# Nanobody mutations against a MoaD/ThiS family protein

Target, a MoaD/ThiS family protein from Bacteroidota: MKVQVFAVLKDHFDKEFEVHANISNAQELKNFLIQSRPETKNILNNCRFAVDDEFVEMNFKLKIDDTIAIIPPSSGG

Starting nanobody, numbered sequentially along the chain: DVQLVESGGGSVQAGGSLRLSCAASGRGFTFRFMAWFRQAPGKEREFVVAITAKSGSASYADSVKGRFTISVDNAKDTVYLQMNSLKPEDTAVYYCAAIALRKDTGIDEDYWGLGTQVTVSS

The predicted pose of the binder on its target:
Amino acid sequence: MKVQVFAVLKDHFDKEFEVHANISNAQELKNFLIQSRPETKNILNNCRFAVDDEFVEMNFKLKIDDTIAIIPPSSGG
Amino acid sequence: DVQLVESGGGSVQAGGSLRLSCAASGRGFTFRFMAWFRQAPGKEREFVVAITAKSGSASYADSVKGRFTISVDNAKDTVYLQMNSLKPEDTAVYYCAAIALRKDTGIDEDYWGLGTQVTVSS
């Protein structure tokens, strides 16, 4: 699946990157990213996740060909 | 570039209402998301509401659900936040934000306004 990050998250992740891990839903994706970059835990817990430019809840099932936008609460600067 | 200018802030008594506006301007952009955030003194900026340009669906923070309503006037490129039943806890600087696709590069960027003060007195 492809991930796009914005604002302050660009200080911690590439703006766009692939995730190849076995991830079933939006909560698991969030947990995977936090594990990869523990300093982002508070930022990621306040983010909104969108698939196909529609906001999703944490239990939203993700598919391997999905593109997920992660929208944090603040600009990176 | 995209410019976001907030207006409509001010002072109101608890239980009152205010309507914030965010006027977006710029050429060569396609908006994906528009949002409102707020920051109270001594606190981190927090999410209030966002709306998608694609379908107009909205996602609200639990603390404002049922009291705040976001809407879009596409003809004016303006996003509104209707704030009803205001509480002293709603006192903050409210920021407008957008994610827009830049047509010349194909790259999505985030944009932020300078903020408008909302003060709710008890």

All structures and binding outcomes here are computed predictions, not measurements.

## 1. D110Y

What would you expect if D110Y were applied to the binder's CDR3?

Result: Expect weaker binding. D110 forms a salt bridge with target K10, rests against target A7 and hydrogen-bonds to its backbone. The tyrosine variant cannot be placed reliably on the target, perhaps because a bulky, neutral ring is a poor substitute for a small acid beside lysine. D110 stays.

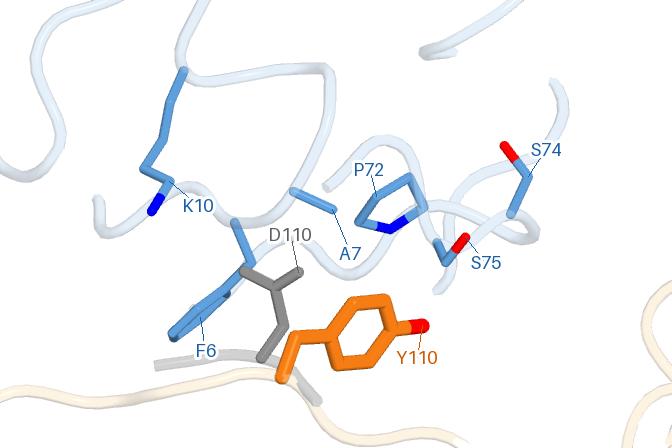
D110Y, with the old side chain in gray, the new one in orange and target residues including F6, A7 and K10 in blue. Here and below, any dashes link polar atoms that lie close in one sampled model; the text counts only contacts that most of the models share.

## 2. A50F

Does A50F, in CDR2, improve binding to the target?

Result: No, predicted binding is worse. The binder's A50 sets its methyl group against target F55. With phenylalanine there, no convincing complex emerges, which suggests too little room for another ring. Alanine is retained.

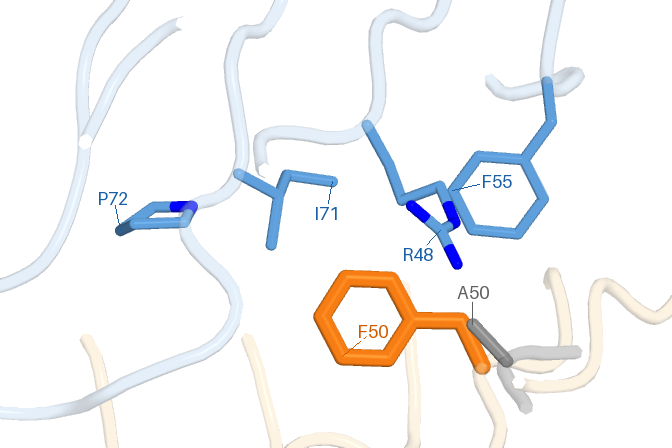
Binder mutation A50F with target R48, F55 and I71.

## 3. D108S

If you tried D108S in CDR3, what outcome would you anticipate?

Result: A predicted improvement. Serine keeps the aspartate's contact with target F6 but loses its backbone hydrogen bond to target K15. Elsewhere, the backbone of binder Y60 gains a hydrogen bond to target R48, while binder K54 stops leaning on target D53. A small neutral residue may sit more comfortably than a charge beside the F6 ring. D108S joins the parent sequence, on which the next variant is built.

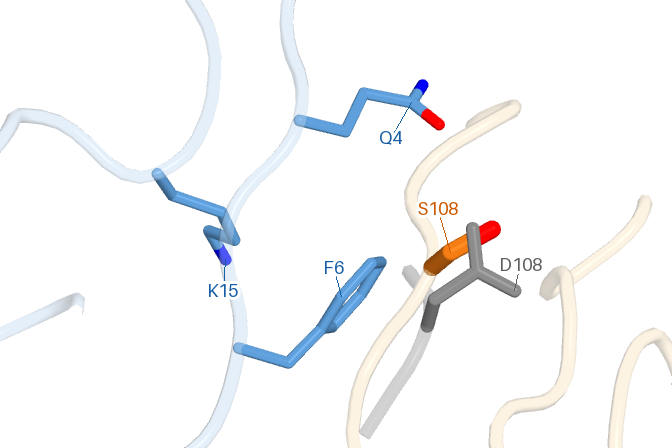
D108S with target Q4, F6 and K15.

## 4. R32I

How does R32I, in CDR1, alter the way the binder recognises the target?

Result: Predicted recognition worsens sharply. R32 hydrogen-bonds to target Q4 and lies against target D53, forming a salt bridge. Isoleucine's branched hydrocarbon offers neither polar interaction, which may be why the variant has no dependable bound arrangement. R32 stays.

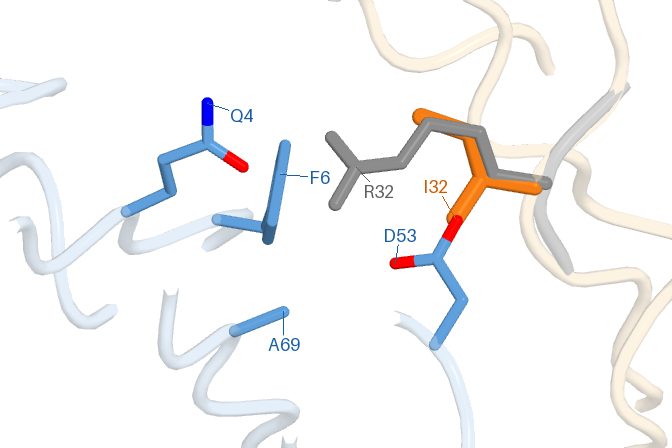
R32I, overlaid on the parent's pose, with target Q4, D53 and A69.

## 5. R32M

What would you expect if the binder carried R32M instead?

Result: Expect much weaker binding. Methionine is long and flexible like arginine, but cannot reproduce its bonds to target Q4 and D53, and the binder's placement is again uncertain. Reach without a polar tip appears insufficient, and the parent sequence is unchanged.

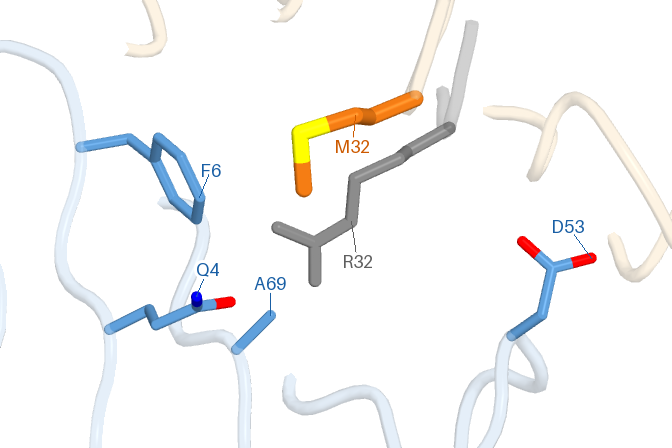
R32M with target Q4, D53 and A69.

## 6. E109D

Does E109D, in CDR3, improve binding?

Result: Yes, according to the prediction. The shorter acid preserves glutamate's salt bridges with target K10 and K15, and neighbouring binder D110 gains contact with target F6. Aspartate may hold the same charges together with less side-chain freedom to lose. E109D enters the parent sequence.

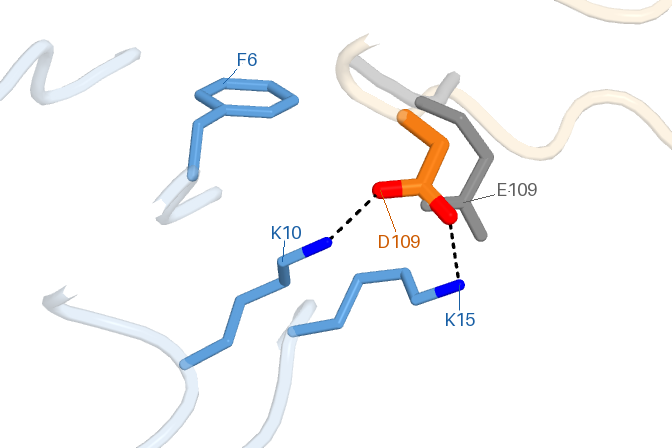
E109D with target F6, K10 and K15.

## 7. D110N

If you tried D110N in the binder, what would you anticipate?

Result: A large predicted decline. Asparagine still touches target A7 and hydrogen-bonds to its backbone, but loses the salt bridge to target K10 and the contact with F6. New packing between binder F37 and target P73 does not compensate. Since the side chain's shape hardly changes, the missing charge is the likely cause. D110 is kept.

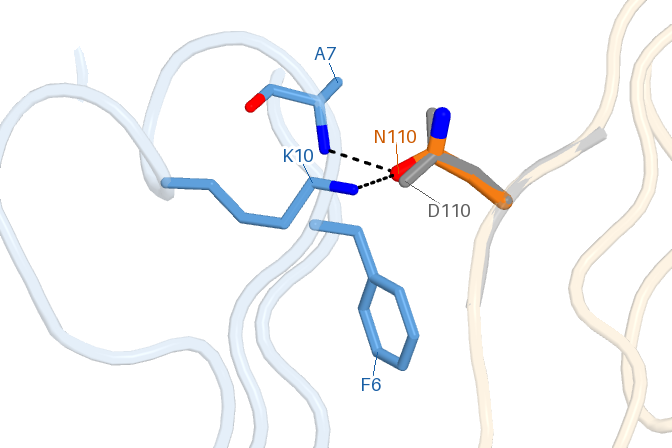
D110N with target F6, A7 and K10.

## 8. F33L and I99L

How do F33L in CDR1 and I99L in CDR3 together alter recognition?

Result: Predicted recognition improves. Binder F33 touches target A50, D53, F55, A69 and I71, whereas L33 keeps only I71. Binder I99 touches target F6 and I71, whereas L99 keeps only F6.

Binder R32 also changes partners, giving up its packing and salt bridge with target D53 to lie against D52 and hydrogen-bond to the backbones of D52 and T67. Binder K54 loses its own bond to the D52 backbone. The leucines may let the surfaces settle into a better fit, though neither can be credited alone. Both are carried forward.

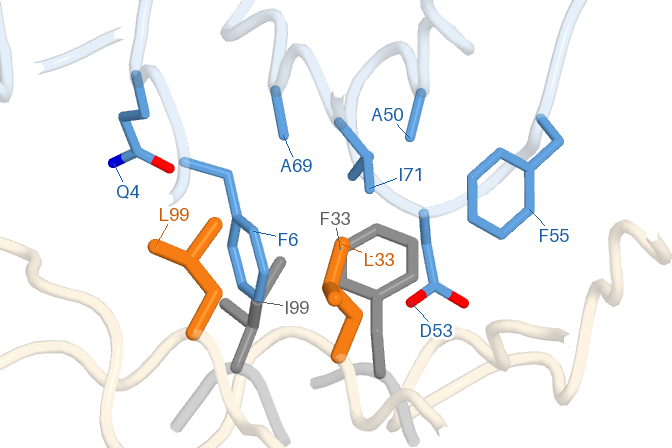
F33L and I99L with target F6, D53, F55 and I71.

## 9. L33K and S59L

What would you expect from combining L33K in CDR1 with S59L in CDR2?

Result: Expect far weaker binding. In the parent, L33 contacts target I71, while S59 hydrogen-bonds to target R48 and rests on F55. The variant yields no trustworthy complex. Placing a charge against isoleucine could be costly, as could removing the serine hydroxyl, but the effects cannot be separated. Neither mutation is kept.

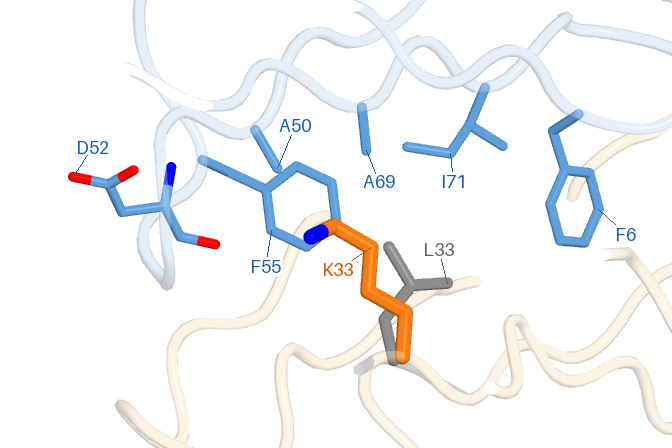
L33K, overlaid on the parent's pose, with target F55, A69 and I71.

## 10. D110S

Does D110S in the binder improve binding?

Result: No, modelled binding is worse. Serine stays against target F6 but replaces the salt bridge to K10 with a hydrogen bond. Binder S108 gains a hydrogen bond to target E16, and binder I107 loses contact with target K15. A neutral hydroxyl seems only a partial substitute for the acid, so D110 remains.

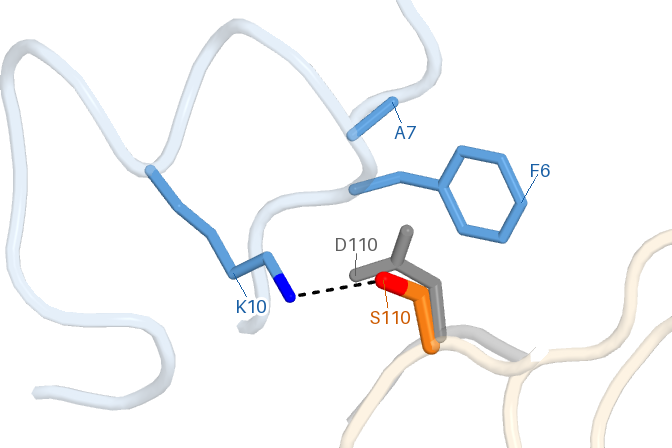
D110S with target F6, A7 and K10.

## 11. R32D and A53P

If you tried R32D in CDR1 with A53P in CDR2, what would you anticipate?

Result: A predicted decline. R32 hydrogen-bonds to target Q4 and the backbones of D52 and T67, and also touches A69, while binder A53 only grazes target D53. Neither replacement holds a lasting contact. Binder K54 and S55 also lose hydrogen bonds to target D53, although binder L33 gains contact with target F55.

A short acid probably suits this acidic patch poorly, and proline may distort CDR2, but either could be responsible. The parent sequence stands.

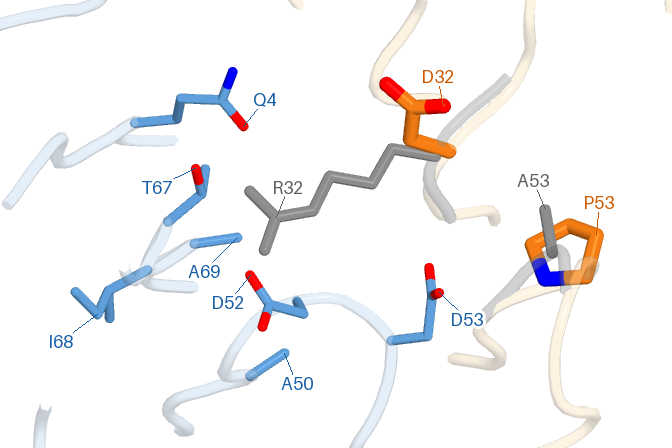
R32D and A53P with target Q4, D52, D53 and T67.

## 12. S55M

How does S55M, in CDR2, alter recognition?

Result: Predicted recognition is essentially unchanged. S55 hydrogen-bonds with both the side chain and backbone of target D53. Methionine keeps the bond made by its own backbone and otherwise lies against D53, perhaps an even trade. Binder S108 gains a hydrogen bond to target E16 as binder I107 leaves target K15. S55M is not adopted.

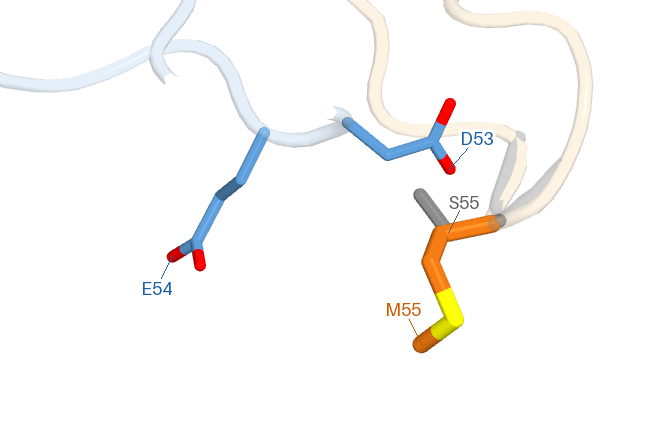
S55M with target D53 and E54.

## 13. S57R

What would you expect if S57R were applied to CDR2?

Result: Expect much weaker binding. S57 fits against target E54 and hydrogen-bonds to the backbone of F55. Arginine might seem a natural partner for E54, yet it only brushes these residues. The site probably needs a short side chain that can bond at close range. S57 stays.

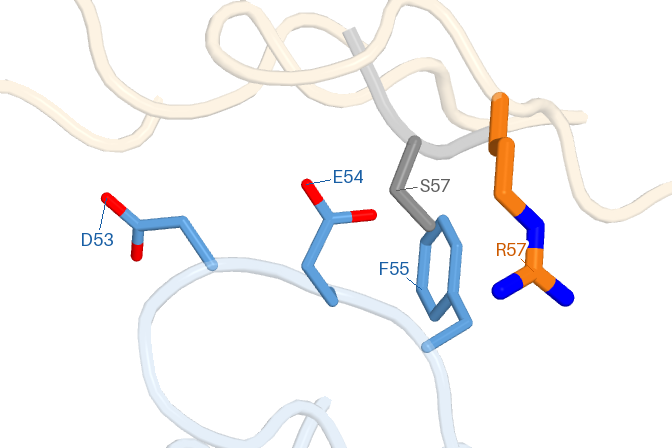
S57R with target D53, E54 and F55.

## 14. D110G

Does D110G in the binder improve binding?

Result: No, predicted binding is far worse. Glycine removes the side chain that meets target F6 and pairs with K10, and no reliable binding mode remains. Added flexibility in CDR3 may compound the loss of charge. The parent sequence keeps D110.

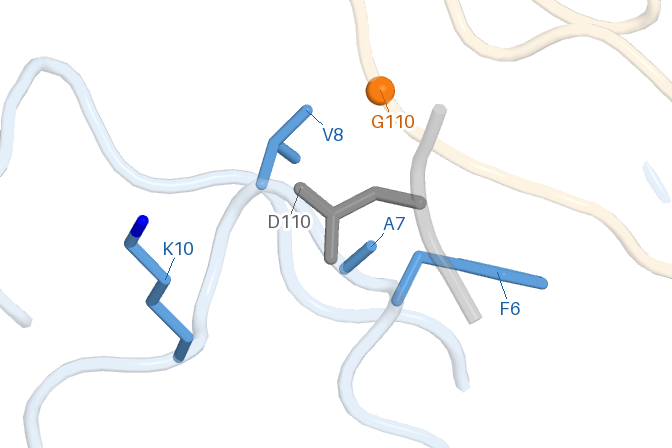
D110G with target F6, A7 and K10.

## 15. S57Y

If you tried S57Y in the binder, what would you anticipate?

Result: A decline in predicted binding. Tyrosine maintains contact with target E54 but loses the hydrogen bond to the F55 backbone, and binder S55 loses its bond to the target D53 backbone. As with arginine, bulk seems to disrupt close bonding, though the retained packing may soften the loss. Serine is retained.

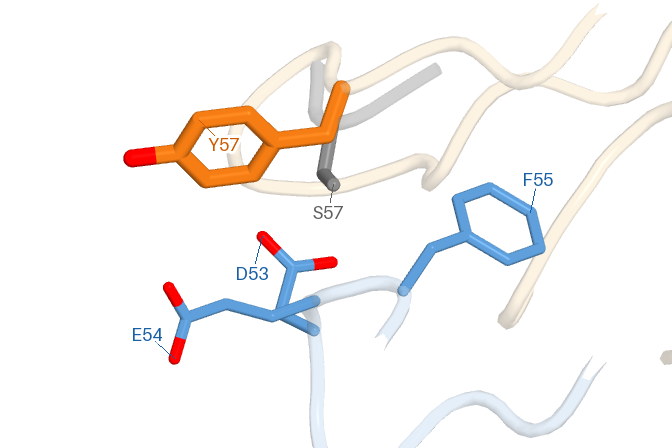
S57Y with target D53, E54 and F55.

## 16. A97R

How does A97R, at the start of CDR3, alter recognition?

Result: Modelled recognition worsens greatly. A97 sits against the ring of target F6, and the arginine variant cannot be positioned with confidence. A long, charged side chain probably overfills this small hydrophobic space. A97 stays.

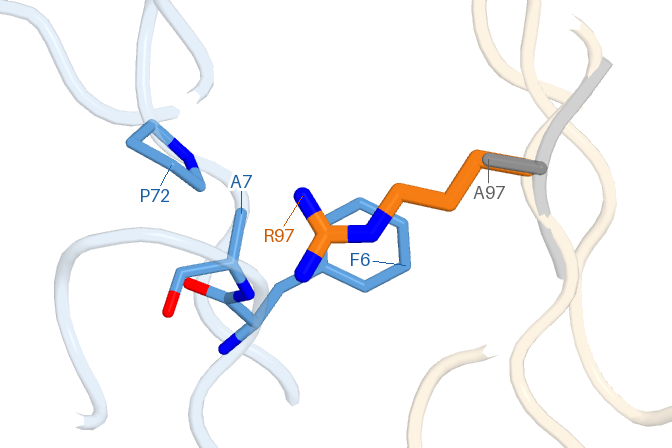
A97R, overlaid on the parent's pose, with target F6, A7 and P72.

## 17. A53G

What would you expect from A53G in CDR2?

Result: Expect roughly unchanged binding. Alanine and glycine both merely skim target D53, so the methyl group appears to contribute little. Elsewhere, binder S108 switches its hydrogen bond from target Q4 to E16. The parent sequence keeps alanine.

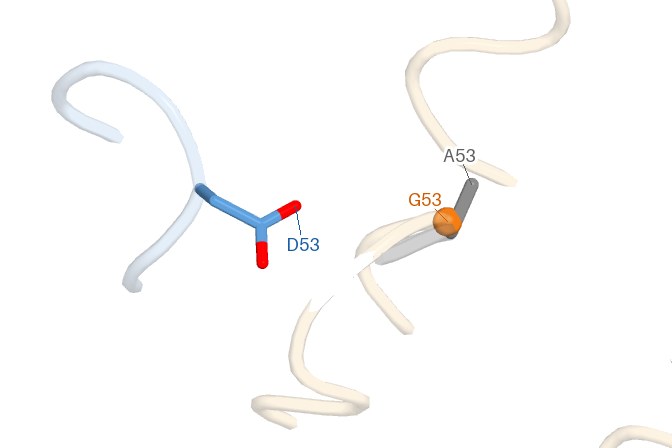
Binder mutation A53G with target D53.

## 18. L99V

Does L99V, in CDR3, improve binding?

Result: No, it makes predicted binding much worse. Valine still touches target F6, and binder L33 gains contact with target F55. However, binder R32 loses its packing against target D52 and its hydrogen bonds to the D52 and T67 backbones. The local contact does not explain the loss, but the shorter side chain may act indirectly by changing how R32 sits. L99 is kept.

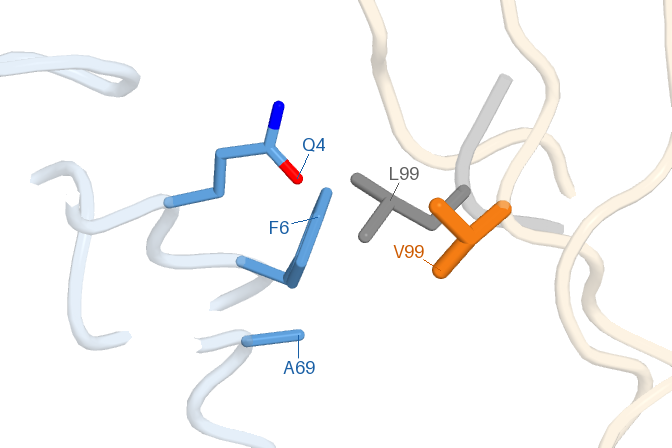
L99V with target Q4, F6 and A69.

## 19. I107L

If you tried I107L in CDR3, what would you anticipate?

Result: A predicted improvement. I107 rests against target K15, whereas leucine only grazes target E16. Binder S108 moves its hydrogen bond from target Q4 to E16, but the same switch accompanies the neutral A53G, so the contacts do not clearly explain the gain. I107L is adopted.

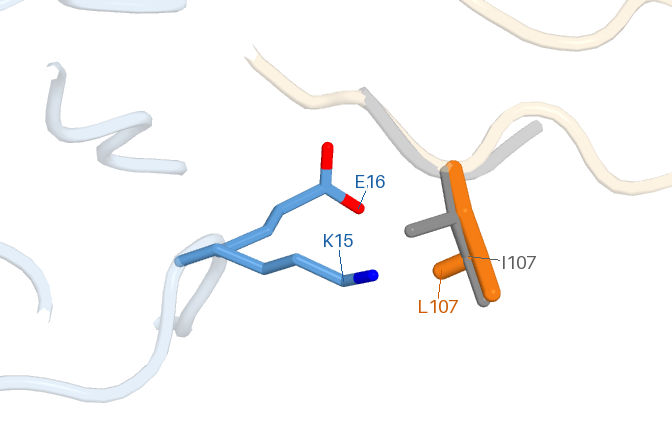
I107L with target K15 and E16.

## What this target wants from a binder

The best design combines F33L, I99L, I107L, D108S and E109D. It is predicted to bind far better than the starting nanobody, and its interface is modelled with confidence.

Final sequence: DVQLVESGGGSVQAGGSLRLSCAASGRGFTFRLMAWFRQAPGKEREFVVAITAKSGSASYADSVKGRFTISVDNAKDTVYLQMNSLKPEDTAVYYCAALALRKDTGLSDDYWGLGTQVTVSS

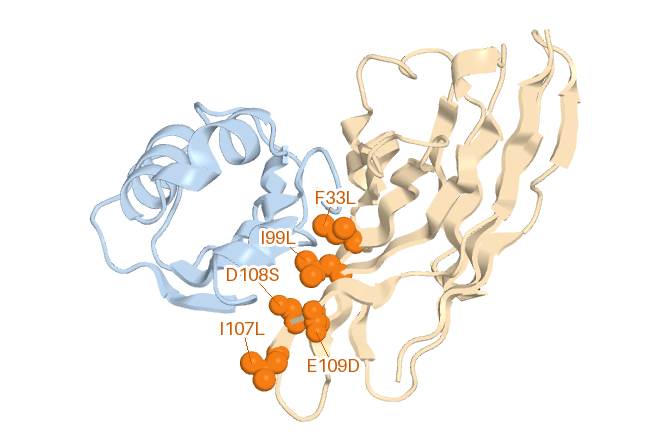
The whole final complex, with the target in pale blue, the binder in pale orange and side chains that differ from the start as orange spheres.

The predictions favor acidic CDR3 residues facing target K10 and K15. Aspartate outperforms glutamate at binder position 109, and at 110 it beats tyrosine, asparagine, serine and glycine. At neighbouring 108, however, neutral serine is preferred to aspartate.

Around target F6, F55 and I71, they favor nonpolar side chains of closely matched size: alanine at binder positions 50 and 97, and leucines together at 33 and 99. Leucine is also preferred at 107, for unclear reasons. The binder's framework residues F37, F47 and W112 add aromatic packing, though no variant tests them.

Along target D52 to F55, they favor hydrogen bonds to the backbone, supplied by the binder's long R32 and short S57. Binder positions 53 and 55 are more forgiving, accepting glycine and methionine respectively with little predicted change.

The changes to avoid in the binder, on these predictions, are removing the charge at 110, replacing R32 with a hydrophobic residue, shortening 99 to valine and putting large side chains at 50, 57 or 97.